The surface of Copia protein from Popillia japonica, a retrotransposon product, that this binder covers is built mostly from helices. Leucines and cysteines give it greasy patches, a pair of neighbouring arginines adds positive charge, and acidic side chains lie towards one end. The binder was a 90-residue minibinder whose two long helices, joined by a loop, lay against this surface. Every structure and every outcome described here was computed, and none was measured in a laboratory.

Target sequence: MEKTSTIGSSECLLCWQQEVLECTKINQTDPDENLKKNDKKCKSIIIACLSDSYLEYVKDKDTAYDMWKSLATQFERKSMTNQLYLRRKLLSTKLLDNESLENHFIKFDEIIRELKAVGANLEETDIVCHLLLTLPKSFDNICTALETMESSKLTLEYVKSKLLDQEVKRRMNVESKNEPSAAFGSH

Starting binder sequence: GLERHKRKLALMLEGVRLRGAIRLLRRLLAAIEAKLAEIAAADAADPDPPGAGFRRRFRRYLRHVYREYREDLREYRRELARTQRRYRAV

The predicted pose of the binder on its target:
């Protein structure tokens, strides 16, 4: 018997008291009057249960389902979830083809800063490993040279300095090939 | 009344948070797997290339954190199951 007014009225009230929050799980398309009544009650209960700081996320929603979806989205973005997202972002970071090394370091450092801000524990040696593996194969020789160094000296600041020195040397060699070799040596 | 509904709503939101963390952990594990495959392909194409020792250390690091995140994933799944049981008990 599909939602008869007689059975639905009595059993809806009892069901309403036991299962009211289930309205959040069902996107009701073309609801009957009993479903609309249950939805209105569910919305009222959600509003009564929320702290004032969360009311902005639900106040403009038409159904309990939509209120719940909005609220759930906000809770899904909590800080622990942010750390996992940022760790994945770190693994995916690469020096872009037309990107200067300086701009790449800025992007990389921002990810590290954000990770630390959400409470991530990051060993400096691991940060250096992440950075070196963002670099294209053309950096393999400098990466090998850095690997042979004593671990206590292999700080992020030192590694960046050596990578920048390598980039400057390549720029100077290109400029020397394009200009007379005496341009820098005579001064 | 209202306290029972507050408890149910809190458990529902904890379930959302746990499912979100589980989803992101699975994506992170996949990213680690992809990076390990990348390193393995580079090693196969050029055995003992410049930086091979560095890649071995980073591979060891990635395998260690992969194991740790797999354990975290198992714990989040257990906690989600506990949260669902508590919700039904309210």
């Amino acid at each position: 018997m599909e939602k008869t007014s007689t059975i639905g009225s009595s059993e809806c009230l009892l069901c309403w008291q036991q299962e009211v929050l289930e309205c959040t799980k069902i996107n009701q398309t073309d609801p009957d009057e009993n479903l609309k009544k249950n939805d209105k009650k569910c919305k009222s209960i959600i509003i009564a249960c929320l702290s004032d700081s969360y009311l902005e996320y639900v106040k403009d929603k038409d159904t309990a389902y939509d209120m719940w979806k909005s609220l759930a989205t906000q809770f899904e973005r909590k800080s622990m979830t942010n750390q996992l997202y940022l760790r994945r972002k770190l693994l995916s970071t690469k020096l872009l083809d037309n990107e200067s090394l300086e701009n790449h370091f800025i992007k990389f450092d921002e990810i590290i800063r954000e990770l630390k801000a959400v409470g991530a524990n990051l060993e400096e040696t691991d940060i250096v490993c992440h950075l070196l593996l963002t670099l294209p194969k053309s950096f393999d020789n400098i990466c090998t040279a850095l690997e042979t160094m004593e671990s206590s000296k292999l700080t992020l600041e030192y590694v960046k300095s050596k990578l920048l020195d390598q980039e400057v040397k390549r720029r100077m060699n290109v400029e020397s090939k394009n200009e007379p070799s005496a341009a820098f040596g005579s001064h | 009344g209202l306290e029972r509904h507050k408890r149910k709503l809190a458990l529902m939101l904890e379930g959302v948070r746990l499912r979100g963390a589980i989803r992101l952990l699975r994506r992170l594990l996949a990213a680690i797997e992809a990076k390990l495959a990348e390193i393995a392909a580079a090693d196969a194409a050029d055995p003992d290339p410049p930086g091979a020792g560095f890649r071995r250390r980073f591979r060891r690091y990635l395998r260690h954190v992969y194991r740790e995140y797999r354990e975290d994933l198992r714990e989040y799944r257990r906690e989600l199951a506990r949260t669902q049981r508590r919700y039904r008990a309210v």

In the starting model, Leu24, Leu25 and Leu28 of the binder's first helix lay over the target's Thr81, Leu84, Arg87 and Arg88. Phe54 and Phe58 of the second helix covered the target's Leu132 and Leu133, while the binder's Arg55 paired with the target's Asp140. Each mutant below was built on the best design so far, at first this starting binder.

The first substitution was A31L, in the first helix. For this mutant, binding was expected to be on par with that of the best design so far, which was kept. Ala31 had made only slight contact with the target's Arg88 and Leu91, and Leu31 covered both. The larger greasy side chain may have gained little overall because the salt bridge from the binder's Arg55 to the target's Asp140 was lost in the same model.

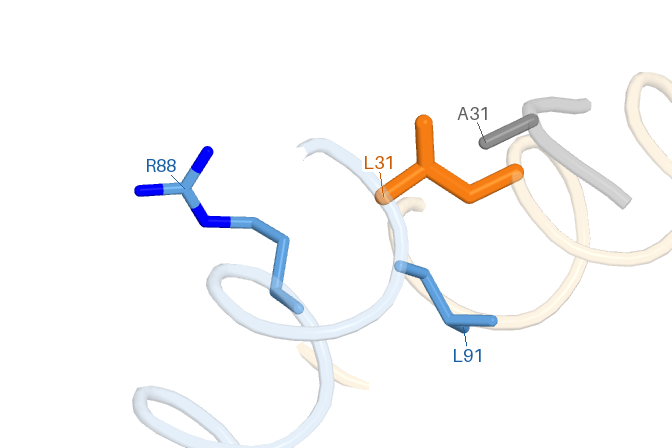
Close-up of A31L, with the old side chain in gray, the new one in orange and the target's Arg88 and Leu91 in blue. These views use one predicted model apiece and draw its polar contacts as dashes; only those that persist from model to model count as bonds in the text.

The next mutant combined R4E and L28H, both in the first helix. Predicted affinity showed a decline from the best design so far, and the substitutions were dropped. Residue 4 had no steady target contact before or after. His28 still touched the target's Arg87 and Arg88 and added Leu91, so contact was not what was missing; a polar ring may simply suit this place less well than leucine's greasy chain.

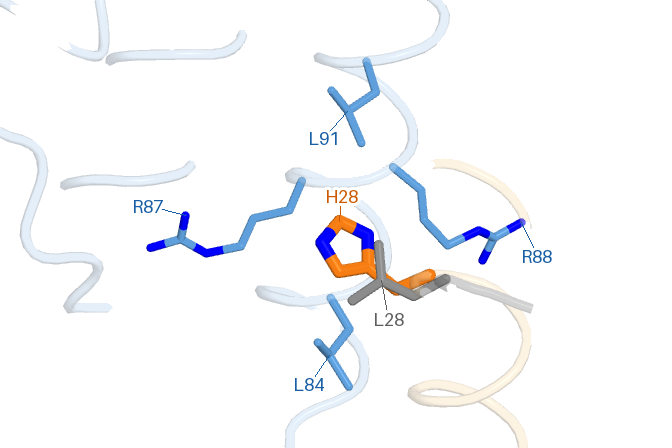
Close-up of L28H with the target's Leu84, Arg87, Arg88 and Leu91.

L24E in the first helix was then paired with F54M at the start of the second. The pair seemed, by prediction, to help binding, and this mutant became the best design so far. Leu24 had rested on the target's Thr81 and Leu84; Glu24 kept both, added Tyr85 and formed a salt bridge with Arg88. Met54 exchanged Phe54's contacts with Leu132 and Leu133 for one with Cys143, keeping Glu147. Opposite charges meeting at Arg88 offer a plausible reason, though the two changes were not separated.

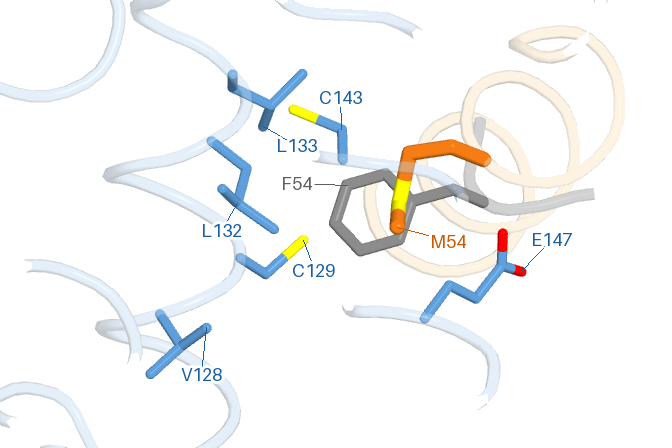
Close-up of F54M with the target's Val128, Cys129, Leu132, Leu133, Cys143 and Glu147.

A triple mutant, H5A, E24L and M54F, put the starting residues back at 24 and 54 and trimmed His5. Judged against the best design so far, it was predicted to bind far more weakly, and it was set aside. Leu24 had no salt bridge to the target's Arg88, Phe54 lost its backbone hydrogen bond to Glu147, and Ala5 kept only traces of contact with Gln17, Ile45 and Cys49. The binder also shifted on the target, so the loss cannot be assigned to one position.

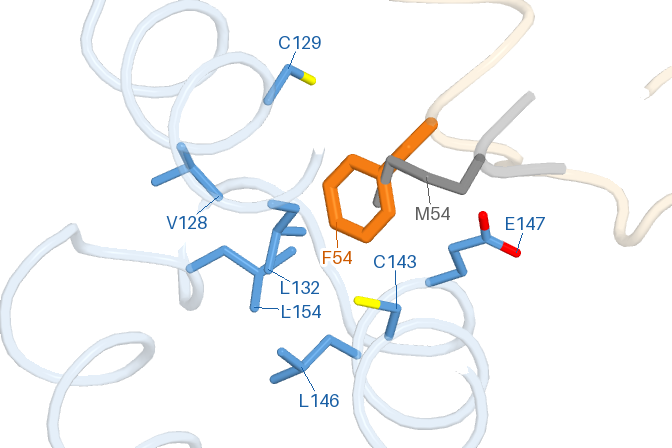
Close-up of M54F with the target's Val128, Cys129, Leu132, Cys143, Leu146, Glu147 and Leu154.

A42G changed a first-helix residue with no steady target contact. With this substitution, predicted binding was expected to stay level with the best design so far, which remained unchanged. Gly42 touched nothing steadily either, which fits the result. Small rearrangements occurred elsewhere, including new packing of the binder's Leu28 on the target's Leu84.

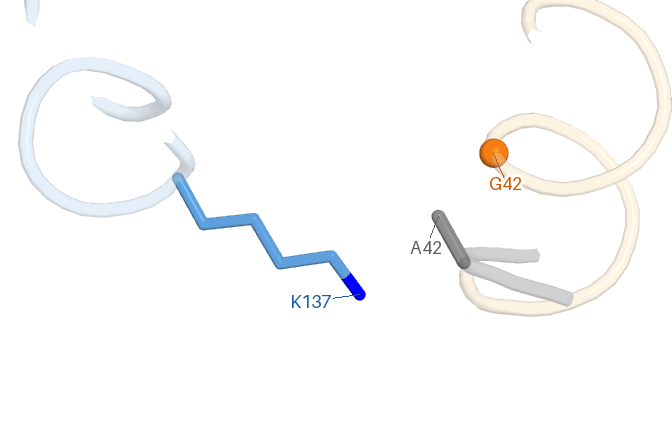
Close-up of A42G with the target's Lys137.

E24P in the first helix came together with P50F in the loop. For this double mutant, binding was expected to be weaker than that of the best design so far, and neither change was kept. Pro24 retained only Leu84 of the target's residues and lost the salt bridge with Arg88. Phe50 had only a faint contact with Glu147, where Pro50 had packed on Asn141 and made a backbone hydrogen bond to Thr144. Loss of the charge pair is a likely contributor, but the share of each substitution is unknown.

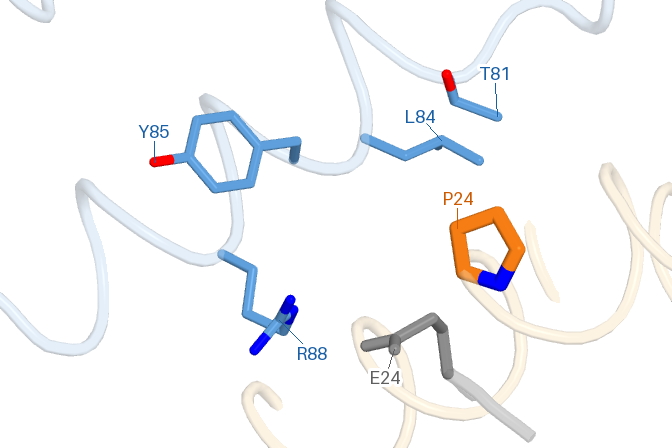
Close-up of E24P with the target's Thr81, Leu84, Tyr85 and Arg88.

L62V shortened a side chain in the second helix. Predicted affinity fell far below that of the best design so far, which was retained. Leu62 had only grazed the target's Leu91, and the model of the valine mutant was too uncertain to read its contacts. Nothing at the interface explains so large a drop.

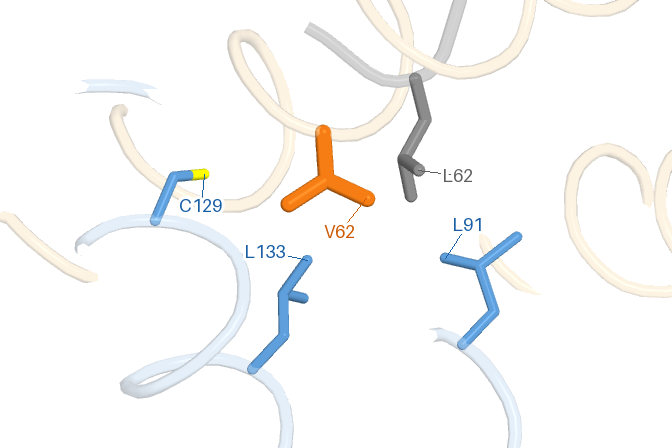
Close-up of L62V, laid onto the earlier design's pose, with the target's Leu91, Cys129 and Leu133.

R27E, P50T and Y69Q were made together, in the first helix, the loop and the second helix. The combination seemed, by prediction, to hurt binding and was not carried forward. Glu27 replaced a like-charge approach to the target's Arg88 with a salt bridge, which might have been expected to help. Thr50, however, had no steady contact, and Gln69 lost Tyr69's packing on Arg87, keeping only a faint touch on Leu84. Those losses may have outweighed the new charge pair.

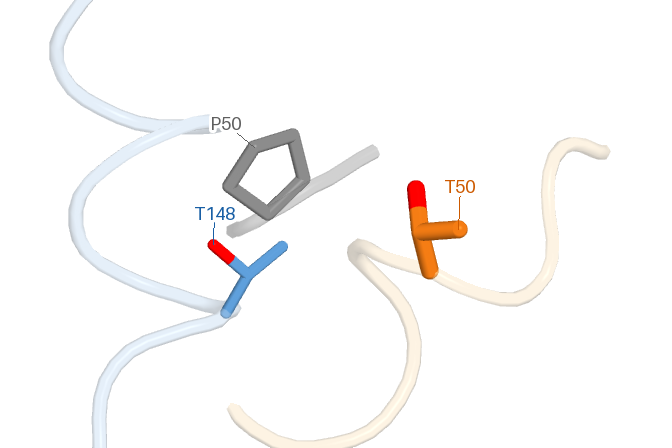
Close-up of P50T, with the old binder laid onto the new pose, and the target's Thr148.

G53L lay at the beginning of the second helix. Judged against the best design so far, it was predicted to leave binding unchanged, and the glycine stayed. Gly53 had only brushed the target's Glu147, and Leu53 found no steady partner, so the added bulk apparently bought no contact.

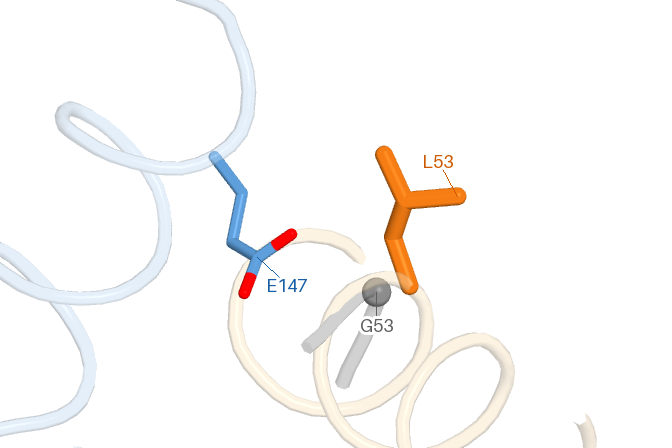
Close-up of G53L with the target's Glu147.

F58L replaced an aromatic ring in the middle of the second helix's contact face. With it, predicted binding was expected to increase relative to the best design so far, and this mutant took over that place. Leu58 packed on the same target residues as Phe58: Cys129, Leu132 and Leu133. Nearby, the binder's Met54 gained Leu146 and its Leu62 gained Leu133. The smaller side chain may have let its neighbours settle closer.

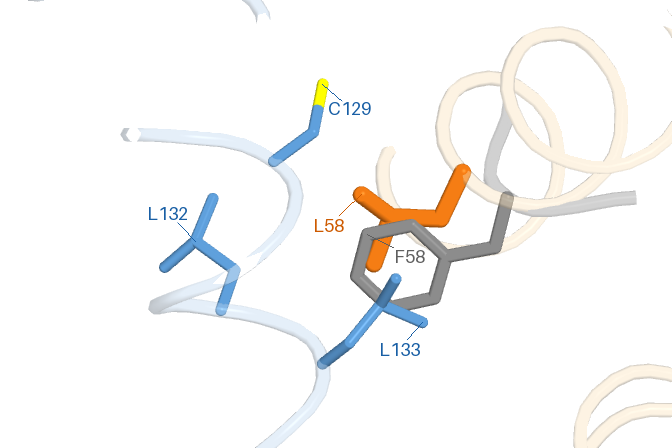
Close-up of F58L with the target's Cys129, Leu132 and Leu133.

R23N, L25F and R27L altered three first-helix residues at once. For this mutant, binding was expected to be on par with that of the best design so far, which was kept. Asn23 gave up Arg23's salt bridge with the target's Glu76. Phe25 still packed on Leu84, and Leu27 still packed on Arg88, now without like charges facing each other. That relief may have balanced the lost salt bridge.

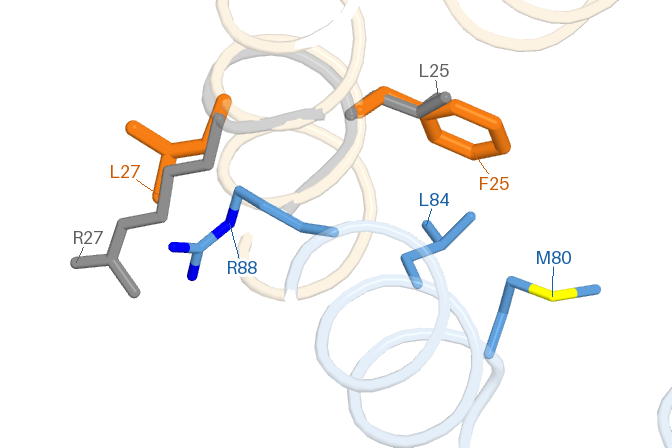
Close-up of L25F and R27L with the target's Met80, Leu84 and Arg88.

E24I and I32Y in the first helix were joined by Y76F in the second. Predicted affinity showed a steep decline from the best design so far, and all three were discarded. Ile24 kept the target's Leu84 but lost Thr81, Tyr85 and the salt bridge with Arg88. Tyr32 packed on Leu91 as Ile32 had, and residue 76 went from a slight touch on Met80 to no steady contact. The missing charge pair is the clearest change, though not proof of cause.

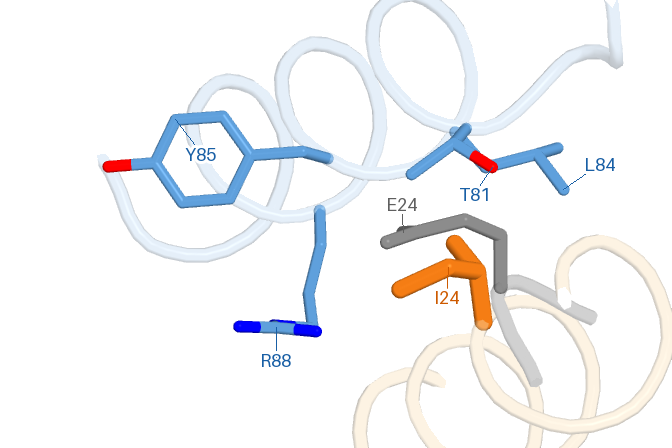
Close-up of E24I with the target's Thr81, Leu84, Tyr85 and Arg88.

G51R put a long, charged side chain into the loop. The substitution seemed, by prediction, to hurt binding badly, and Gly51 was kept. Arg51 was hardly idle: it formed a salt bridge with the target's Asp140, packed on Cys143 and hydrogen-bonded to the backbone of Leu135 and Pro136. Yet Gly51's backbone hydrogen bond to Thr144 disappeared, and Leu58 lost Cys129 and Leu132. The bulk may have cost more greasy contact nearby than the new polar contacts repaid.

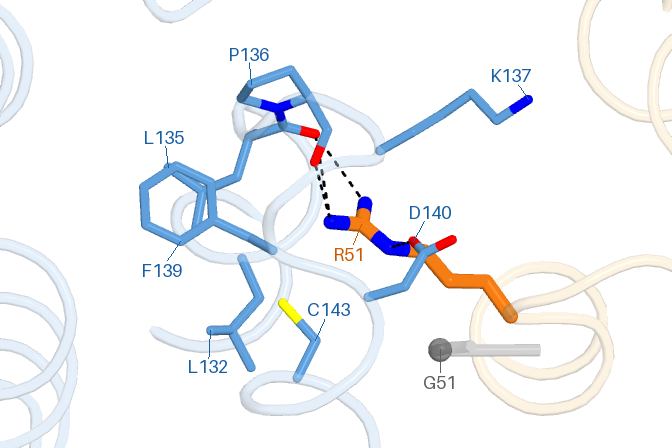
Close-up of G51R with the target's Leu132, Leu135, Pro136, Lys137, Phe139, Asp140 and Cys143.

A31V returned to the first-helix alanine. Judged against the best design so far, it was predicted to confer no change in binding, and Ala31 remained. Val31 packed on the target's Arg88, as Ala31 had, and added Leu91. That small greasy gain may have been offset by the loss of Tyr69's hydrogen bond to Arg87.

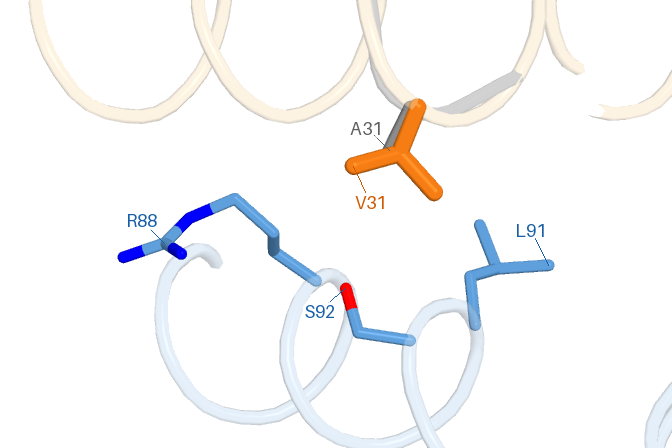
Close-up of A31V with the target's Arg88, Leu91 and Ser92.

L13Y and A21I in the first helix were combined with Y69W in the second. With all three, predicted binding was expected to increase relative to the best design so far, and the mutant replaced it. Tyr13 gave up Leu13's packing on the target's Trp68, Leu71 and Phe75 and had no steady contact of its own. Ile21 packed on Met80 and Thr81, while Trp69 kept Arg87 and added Leu84. The binder shifted, losing some contacts near its start. Greasy gains at 21 and 69 may have helped, but the three effects were not separated.

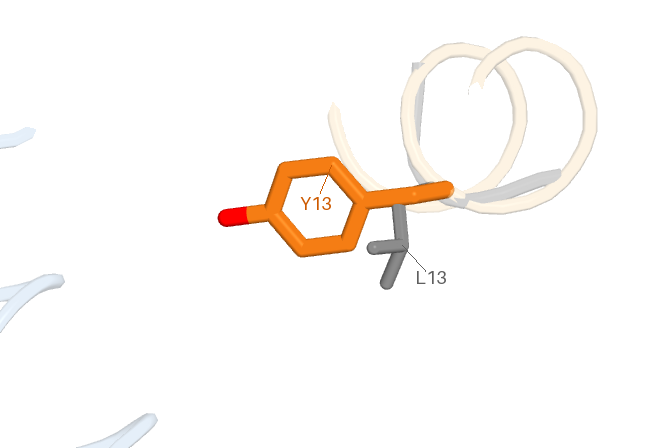
Close-up of L13Y, with the old binder laid onto the new pose and no target residue near enough to be drawn.

This last mutant was the best design overall, predicted to bind far more strongly than the starting binder. It carried L13Y, A21I, L24E, F54M, F58L and Y69W.

Final binder sequence: GLERHKRKLALMYEGVRLRGIIRELRRLLAAIEAKLAEIAAADAADPDPPGAGMRRRLRRYLRHVYREWREDLREYRRELARTQRRYRAV

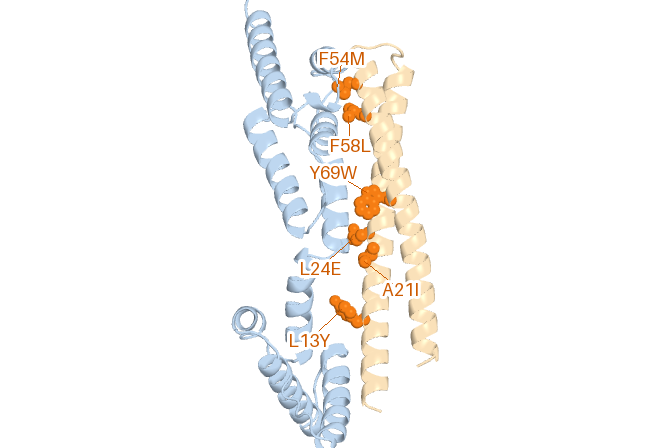
The whole final complex, with the target in pale blue, the binder in pale orange and the side chains that differ from the start as orange spheres.

The predictions favor a binder that matches greasy side chains to this target's leucines and cysteines and places negative charge beside Arg88. The best-supported preference is leucine over phenylalanine at binder position 58, against Cys129, Leu132 and Leu133, since that change was made alone. Leucine at 62 and glycine at 51 also deserve protection: valine and arginine, each tested alone, were predicted to be far worse.

Other preferences are less certain because changes came together. Glutamate at 24 faces Arg88, and every mutant that replaced it with leucine, proline or isoleucine was predicted to be weaker. Methionine at 54 fared better than phenylalanine, but always alongside changes at 24. An aromatic residue at 69 suits Arg87 and Leu84, leucine at 28 looks preferable to histidine, and proline at 50 is worth keeping. Positions 31, 42 and 53 tolerated the changes tried, so they offer little leverage. What to avoid is bulk in the loop at 51, loss of the negative charge at 24, and the assumption that more contacts always mean tighter predicted binding.